# Nanobody variants against a Paraburkholderia death domain-containing protein

The target was a death domain-containing protein from Paraburkholderia, possibly a single domain of it. The site comprised a helical surface and adjoining loop residues, with both hydrophobic and charged side chains.

Target sequence: MVPHLSGRENEIEHINVMCLQLFDRWCEARSVVPLRHLLRGWPLMNSDPESLRRLGTALRDLRREHLHDSNDASFQKVCELSDCVEELLAPASLPAWATSGR

Starting nanobody (VHH): QVQLQESGGGLVQAGGSLRLSCAASGYTFPVDHFAWYRQAPGKEREFVAAINVDGSTAYADSVKGRFTISRDNAKNTVYLQMNSLKPEDTAVYYCAALVDEDDDLYLYWGQGTQVTVSS

Structure prediction before any mutation:
């Protein structure tokens, strides 16, 4: 029997692929500072909220630190990833005013 | 100082299998992350697979379902099981290790092992 987990499992896989692209770029560039942050939460073992929170924290730290070793494309991908992870952790019926500017 | 030694490369026919190994020495704790990269003639080095200390893995799309990364923490060794090999998999395969030591992260690379897949 194979449970149908396509929506959430596809989103987790997408997040892992985007993190893989950052990992690859930073390994090639030997950018160990951003790598240290990323590796606190990636690869994800599963869709466990604990694992997602660890990755979310790592991505927020990357976003806040404004790492100079990252180019603009890498920083934009970090922001996109951070938003994706936070969306997965957010309550299903979050009011619009709760997500804007706060 | 960590040193990486790759082995297991060679010549194999398309559809065949090979298993690569990479042992990390000079470090007594488990390596935080291992990765495999490869570089074909005239191409840039590309990511193949990564595994962290707890066993979580990631793969490049081109190798998913055919390659399996694994590790033995007691031996500080990473493996790459390569099945259903294609001529496009021909490359020098490099092991990489990310080591967390005294609040610093270090990136080490092996010397590479040649994999040649004949049609």
């Amino acid at each position: 029997m194979v449970p149908h987990l396509s929506g959430r499992e596809n989103e987790i896989e997408h997040i892992n692929v985007m993190c893989l692209q950052l990992f690859d770029r930073w390994c090639e560039a030997r950018s160990v500072v951003p790598l240290r942050h990323l590796l606190r939460g990636w690869p994800l073992m599963n869709s466990d909220p604990e694992s997602l929170r660890r990755l979310g924290t790592a991505l927020r730290d990357l976003r806040r630190e404004h790492l100079h070793d990252s180019n603009d494309a890498s920083f934009q991908k970090v922001c996109e990833l951070s938003d994706c992870v936070e969306e997965l952790l957010a309550p299903a019926s979050l009011p619009a005013w709760a997500t804007s500017g706060r | 100082q960590v040193q990486l030694q790759e082995s297991g490369g060679g010549l194999v026919q398309a559809g065949g299998s090979l298993r690569l190994s990479c042992a990390a020495s000079g470090y007594t704790f488990p390596v935080d992350h291992f990765a495999w990269y490869r570089q074909a003639p005239g191409k840039e080095r590309e990511f193949v697979a990564a595994i962290n200390v707890d066993g979580s893995t990631a793969y490049a799309d081109s190798v998913k379902g055919r390659f399996t990364i694994s590790r033995d923490n007691a031996k500080n060794t990473v493996y790459l099981q390569m099945n259903s090999l294609k001529p496009e998999d021909t490359a020098v395969y490099y092991c990489a290790a990310l080591v967390d030591e005294d609040d610093d992260l270090y990136l080490y690379w092996g010397q590479g092992t040649q994999v040649t897949v004949s049609s």

All structures and effects were computed, not measured, with each effect judged by how a structure prediction model scored the interface. Numbering runs sequentially along each chain rather than following an antibody scheme. Substitutions were always in the binder, and each variant was built on the baseline, the best design up to that point.

Variant 1. A58→L in CDR2 was combined with D103→S and D104→T in CDR3. A58 had rested against target W42 and P43, while both aspartates had grazed target R36. The variant was inferior by the score. No reliable pose emerged; leucine may have been too large for position 58, but its effect was not isolated.

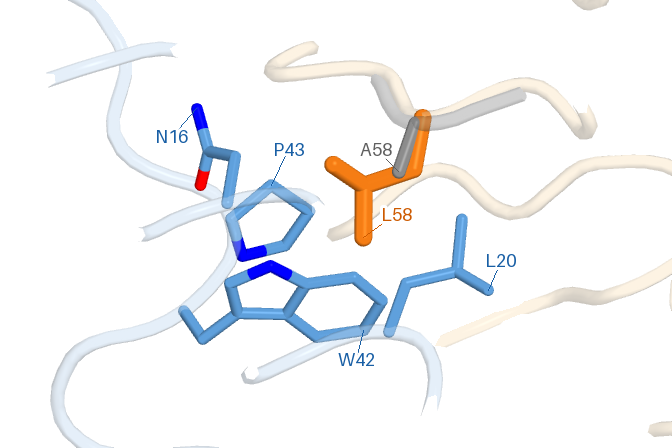
A58→L overlaid on the baseline pose, with the old side chain gray, the new one orange, and target residues including W42 and P43 blue. Each close-up shows one of several predicted models, with close polar atoms joined by dashes; the text counts only contacts that most of the models share.

Variant 2. L107→K replaced a CDR3 leucine that lay against target C27 and R30. This was expected to reduce affinity greatly. The model could not place the binder with confidence, plausibly because lysine exchanged a nonpolar contact for a positive charge near target R30.

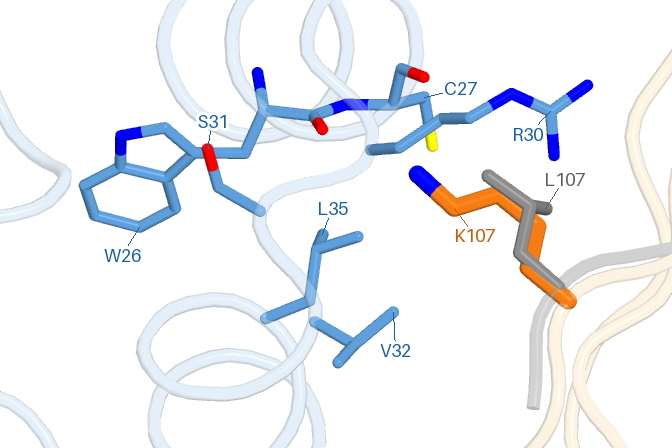
L107→K overlaid on the baseline pose, near target C27, R30 and V32.

Variant 3. N52→D and Y59→F in CDR2 accompanied L105→K in CDR3. N52 had brushed target W42 and P43, Y59 had brushed target L20, and L105 had packed against target L35 and R36. The set was predicted to be strongly deleterious. The pose was uncertain, but lysine beside target R36 was a reasonable suspect, since L105 had made the most substantial contacts of the three.

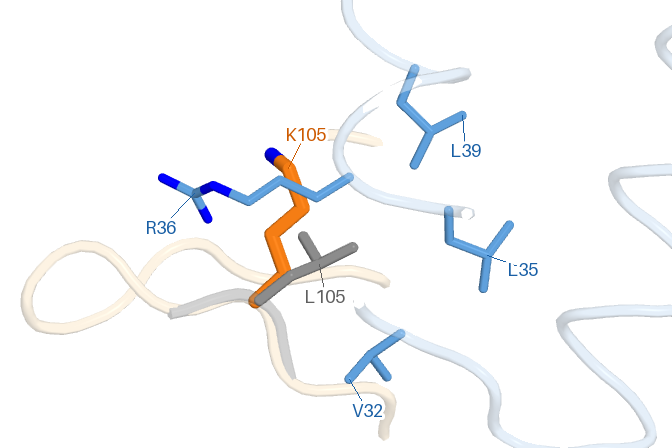
L105→K overlaid on the baseline pose, with target V32, L35, R36 and L39.

Variant 4. A58→T was joined by the CDR3 substitutions L98→I and D104→E. On the target, A58 had contacted W42 and P43, L98 had covered F23 and L39, and D104 had just reached R36. By the score, the result was far inferior, and it lacked a dependable pose. Threonine and isoleucine both branch close to the backbone, and either might have fitted poorly.

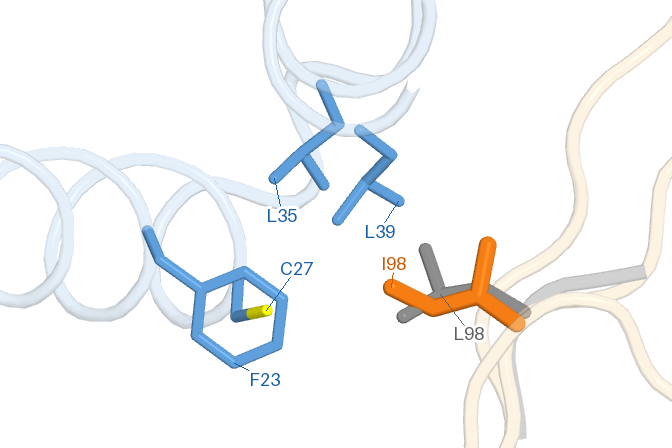
L98→I with target F23, C27, L35 and L39.

Variant 5. H33→R altered a CDR1 residue resting on target L39. A large loss of affinity was predicted. No trustworthy complex was obtained, and the long, charged arginine probably suited this hydrophobic patch less well than the compact histidine ring.

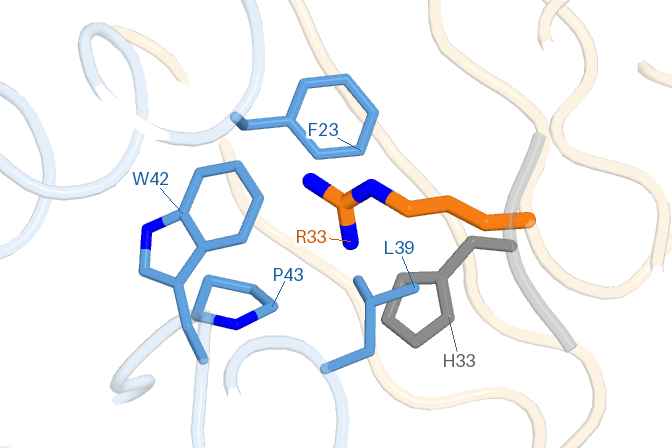
H33→R with target F23, L39, W42 and P43.

Variant 6. Y59→G, D100→I and D104→P were made together. D100 in CDR3 had formed a salt bridge with target R36, while Y59 and D104 had lightly touched target L20 and R36, respectively. The combination was predicted to be neutral and was not kept. None of the new residues held a steady target contact, suggesting that the old contacts, including the salt bridge, were dispensable in this baseline.

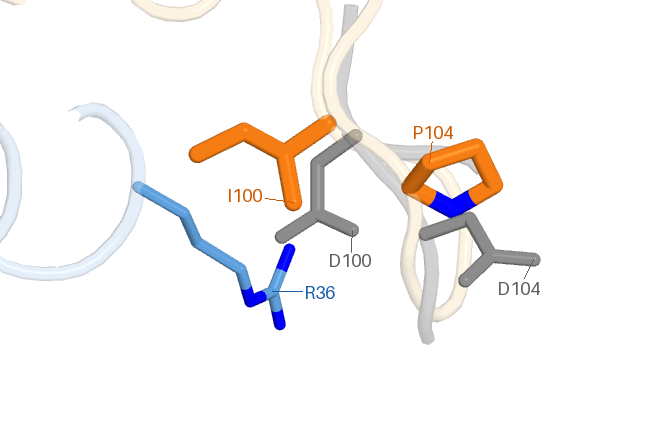
D100→I and D104→P with target R36.

Variant 7. N52→D was combined with D104→W and L105→Q. N52 had skimmed target W42 and P43, D104 had skimmed target R36, and L105 had leaned on target L35 and R36. Affinity was expected to fall sharply. With no reliable pose, the cause remained open: like variant 3, this one both introduced D52 and made position 105 polar.

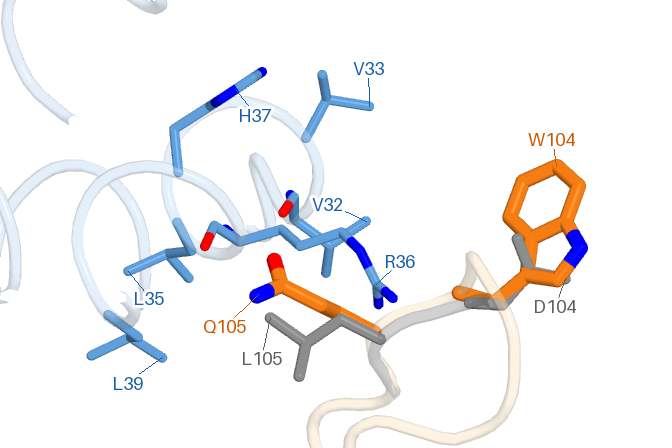
L105→Q and D104→W overlaid on the baseline pose, near target L35, R36 and L39.

Variant 8. N52→M alone changed the asparagine at the edge of target W42 and P43. It was predicted to be deleterious, and the binder's placement became uncertain. Such light contacts did not explain the loss, although asparagine may have helped shape CDR2.

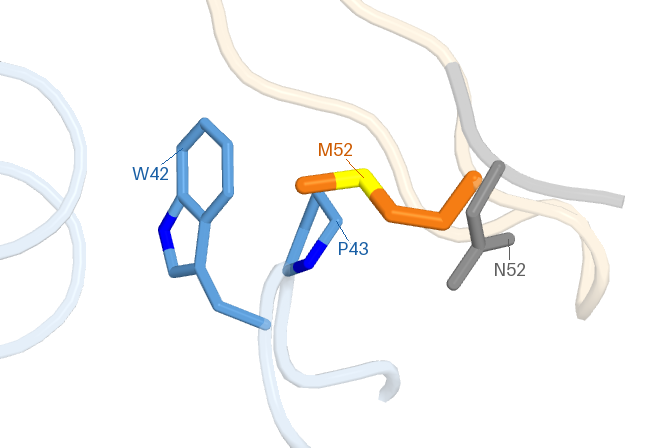
N52→M overlaid on the baseline pose, beside target W42 and P43.

Variant 9. T57→D replaced a CDR2 threonine in marginal contact with target P43. The variant was far superior by the score and became the baseline. D57 only grazed target P43 and L44, but in CDR3, D100 gained packing against target R36 and L105 against target L39. The benefit may therefore have been indirect, arising from how the whole binder was seated.

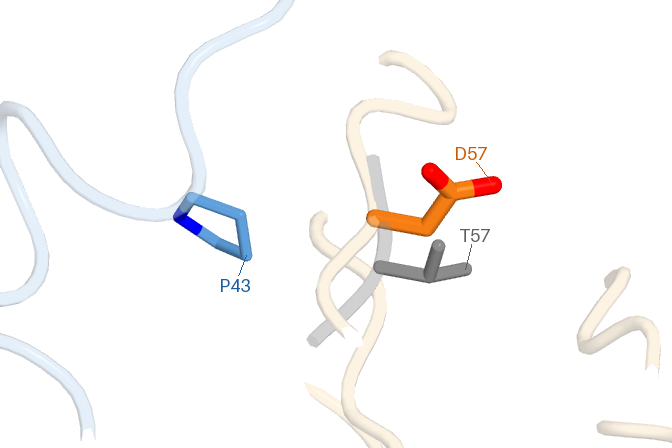
T57→D beside target P43.

Variant 10. L98→F changed a leucine that now contacted target F23, L35 and L39. It was expected to enhance affinity and was carried forward. F98 lay against target F23, C27 and L39, while binder A35 lost its packing against target F23 and binder L107 its packing against target C27. The larger aromatic ring probably filled this hydrophobic patch well enough to outweigh those losses.

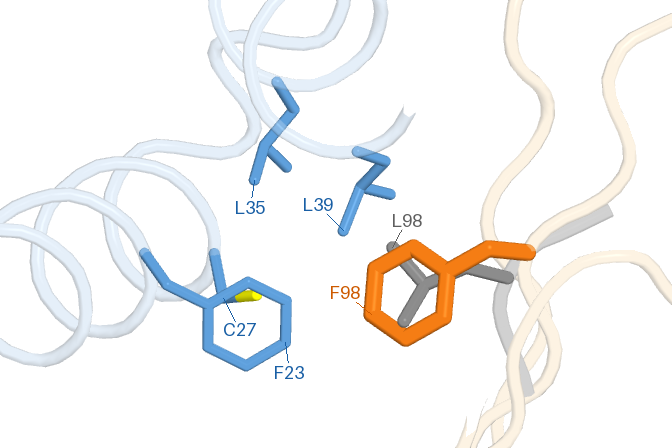
L98→F among target F23, C27, L35 and L39.

Variant 11. D103→W removed an aspartate that by this stage formed a salt bridge with target R36. The substitution was predicted to be highly deleterious. W103 made a backbone hydrogen bond to that arginine, which apparently could not make up for the lost charge pairing.

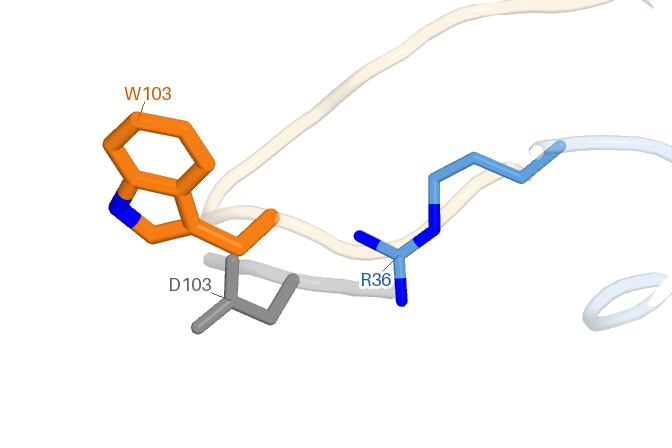
D103→W beside target R36.

Variant 12. L107→V shortened a residue left with only a glancing contact to target C27. It proved far inferior by the score and gave no dependable pose. That contact alone did not account for the result. Together with variant 2, it suggested that leucine here might support the conformation of CDR3.

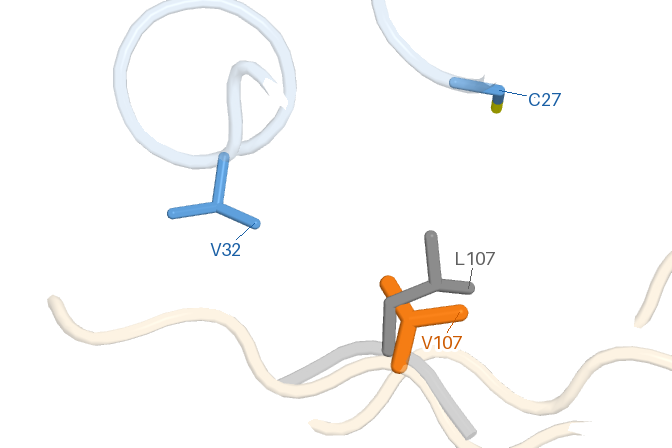
L107→V overlaid on the baseline pose, near target C27 and V32.

Variant 13. A58→G, D104→S and L105→R came together. A58 had sat against target W42 and P43, D104 had brushed target R36, and L105 had spanned target V32, L35, R36 and L39. The set was expected to reduce affinity severely, and the model settled on no clear arrangement. Arginine may have clashed with this largely nonpolar patch and repelled target R36, while glycine may have loosened CDR2.

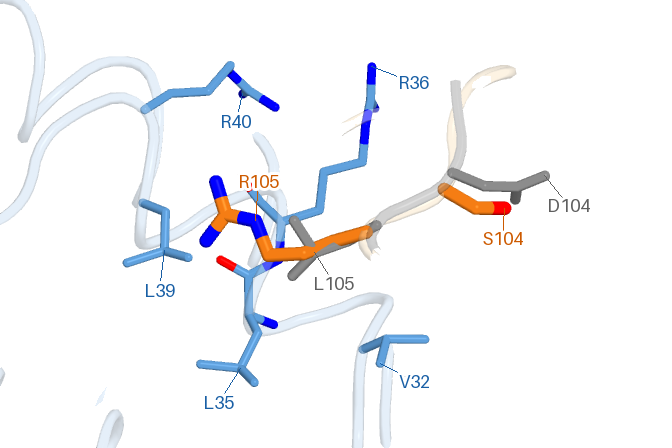
L105→R and D104→S overlaid on the baseline pose, with target V32, L35, R36 and L39.

Variant 14. D57→Y exchanged the aspartate lightly touching target P43 and L44. Predicted affinity was essentially unchanged, and D57 stayed. Y57 merely grazed target P43. Since two such different residues performed alike, the gain in variant 9 may have owed more to removing threonine than to adding a charge.

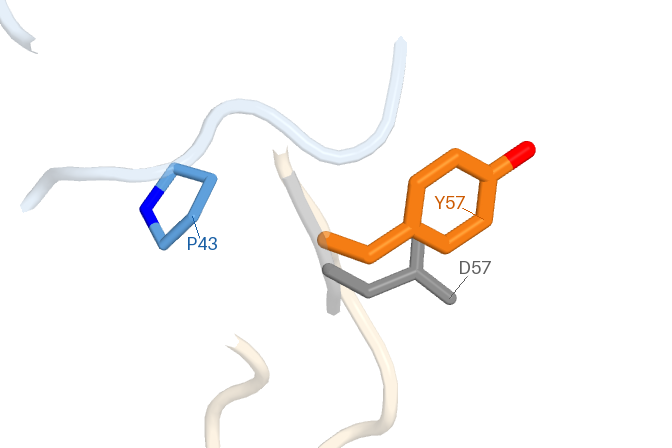
D57→Y beside target P43.

Variant 15. S56→A in CDR2 was combined with V99→I and D104→I in CDR3. S56 had packed against target P43 and M45, V99 had no consistent target contact, and D104 had skimmed target R36. The trio was predicted to be beneficial and entered the baseline. Contacts at these positions stayed the same, but D103 gained packing and a backbone hydrogen bond with target R36. Alanine may have suited its nonpolar neighbors better, or CDR3 may have shifted favorably; no single substitution could be credited.

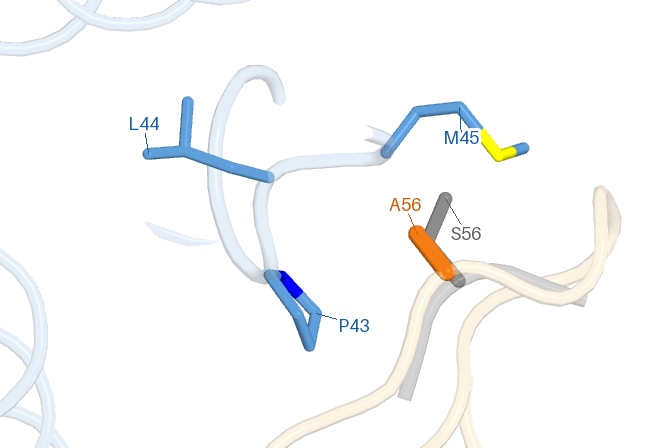
S56→A with target P43, L44 and M45.

Variant 16. H33→A, F98→I and I104→E were introduced together. H33 had rested on target L39 and hydrogen-bonded to the backbone of target L39 and W42. F98 had covered target F23, C27, L35 and L39, and I104 had grazed target R36. The variant was far inferior by the score. A33 lost the hydrogen bonds and scarcely reached target L39, I98 kept only target F23 and L39, and E104 remained peripheral. Binder A35 and L107 regained their earlier packing, but D103 lost packing against target R36 and L105 against target L39. The smaller side chains at 33 and 98 were the likeliest causes.

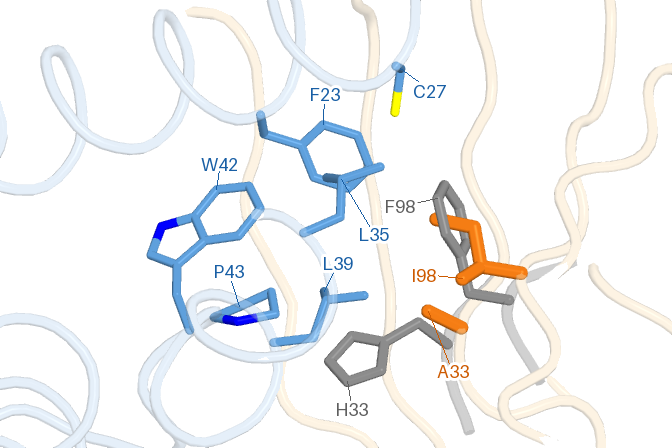
F98→I and H33→A with target F23, C27, L35, L39 and W42.

The best design overall was variant 15, which carried S56→A, T57→D, L98→F, V99→I and D104→I. It was far superior to the start by the score, and its interface was modelled with confidence.

Final sequence: QVQLQESGGGLVQAGGSLRLSCAASGYTFPVDHFAWYRQAPGKEREFVAAINVDGADAYADSVKGRFTISRDNAKNTVYLQMNSLKPEDTAVYYCAAFIDEDDILYLYWGQGTQVTVSS

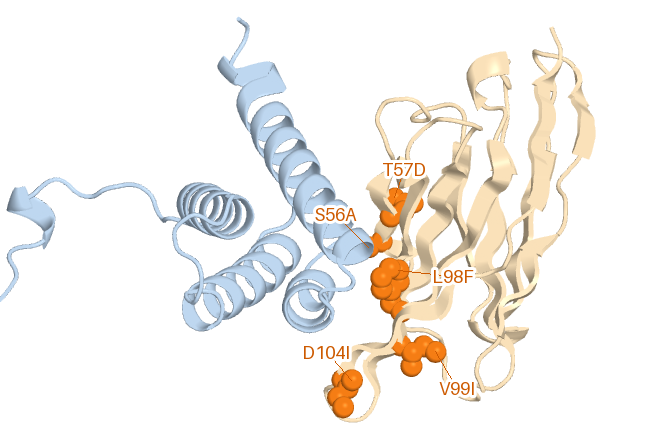
The whole final complex, with the target pale blue, the binder pale orange, and side chains that differ from the start as orange spheres.

The predictions favored a binder that covered the target's hydrophobic helical surface with phenylalanine at 98 and leucine at 105, while histidine at 33 supplied hydrogen bonds to the target backbone. Small side chains at binder positions 50, 56 and 58 lay against the target loop bearing W42, P43 and M45. Aspartates at 100 and 103 paired with target R36, with clearer evidence for needing D103. In the framework, Y37 hydrogen-bonded to target D24, F47 covered target L20 and F23, and K64 paired with target E13, although these and A50 were never varied.

In the binder, the predictions disfavored arginine at 33, methionine at 52, tryptophan at 103, and lysine or valine at 107. At 57, they preferred either aspartate or tyrosine to threonine. Polar or charged residues at 105, isoleucine at 98 and replacements for A58 also fared poorly, though only ever alongside other substitutions.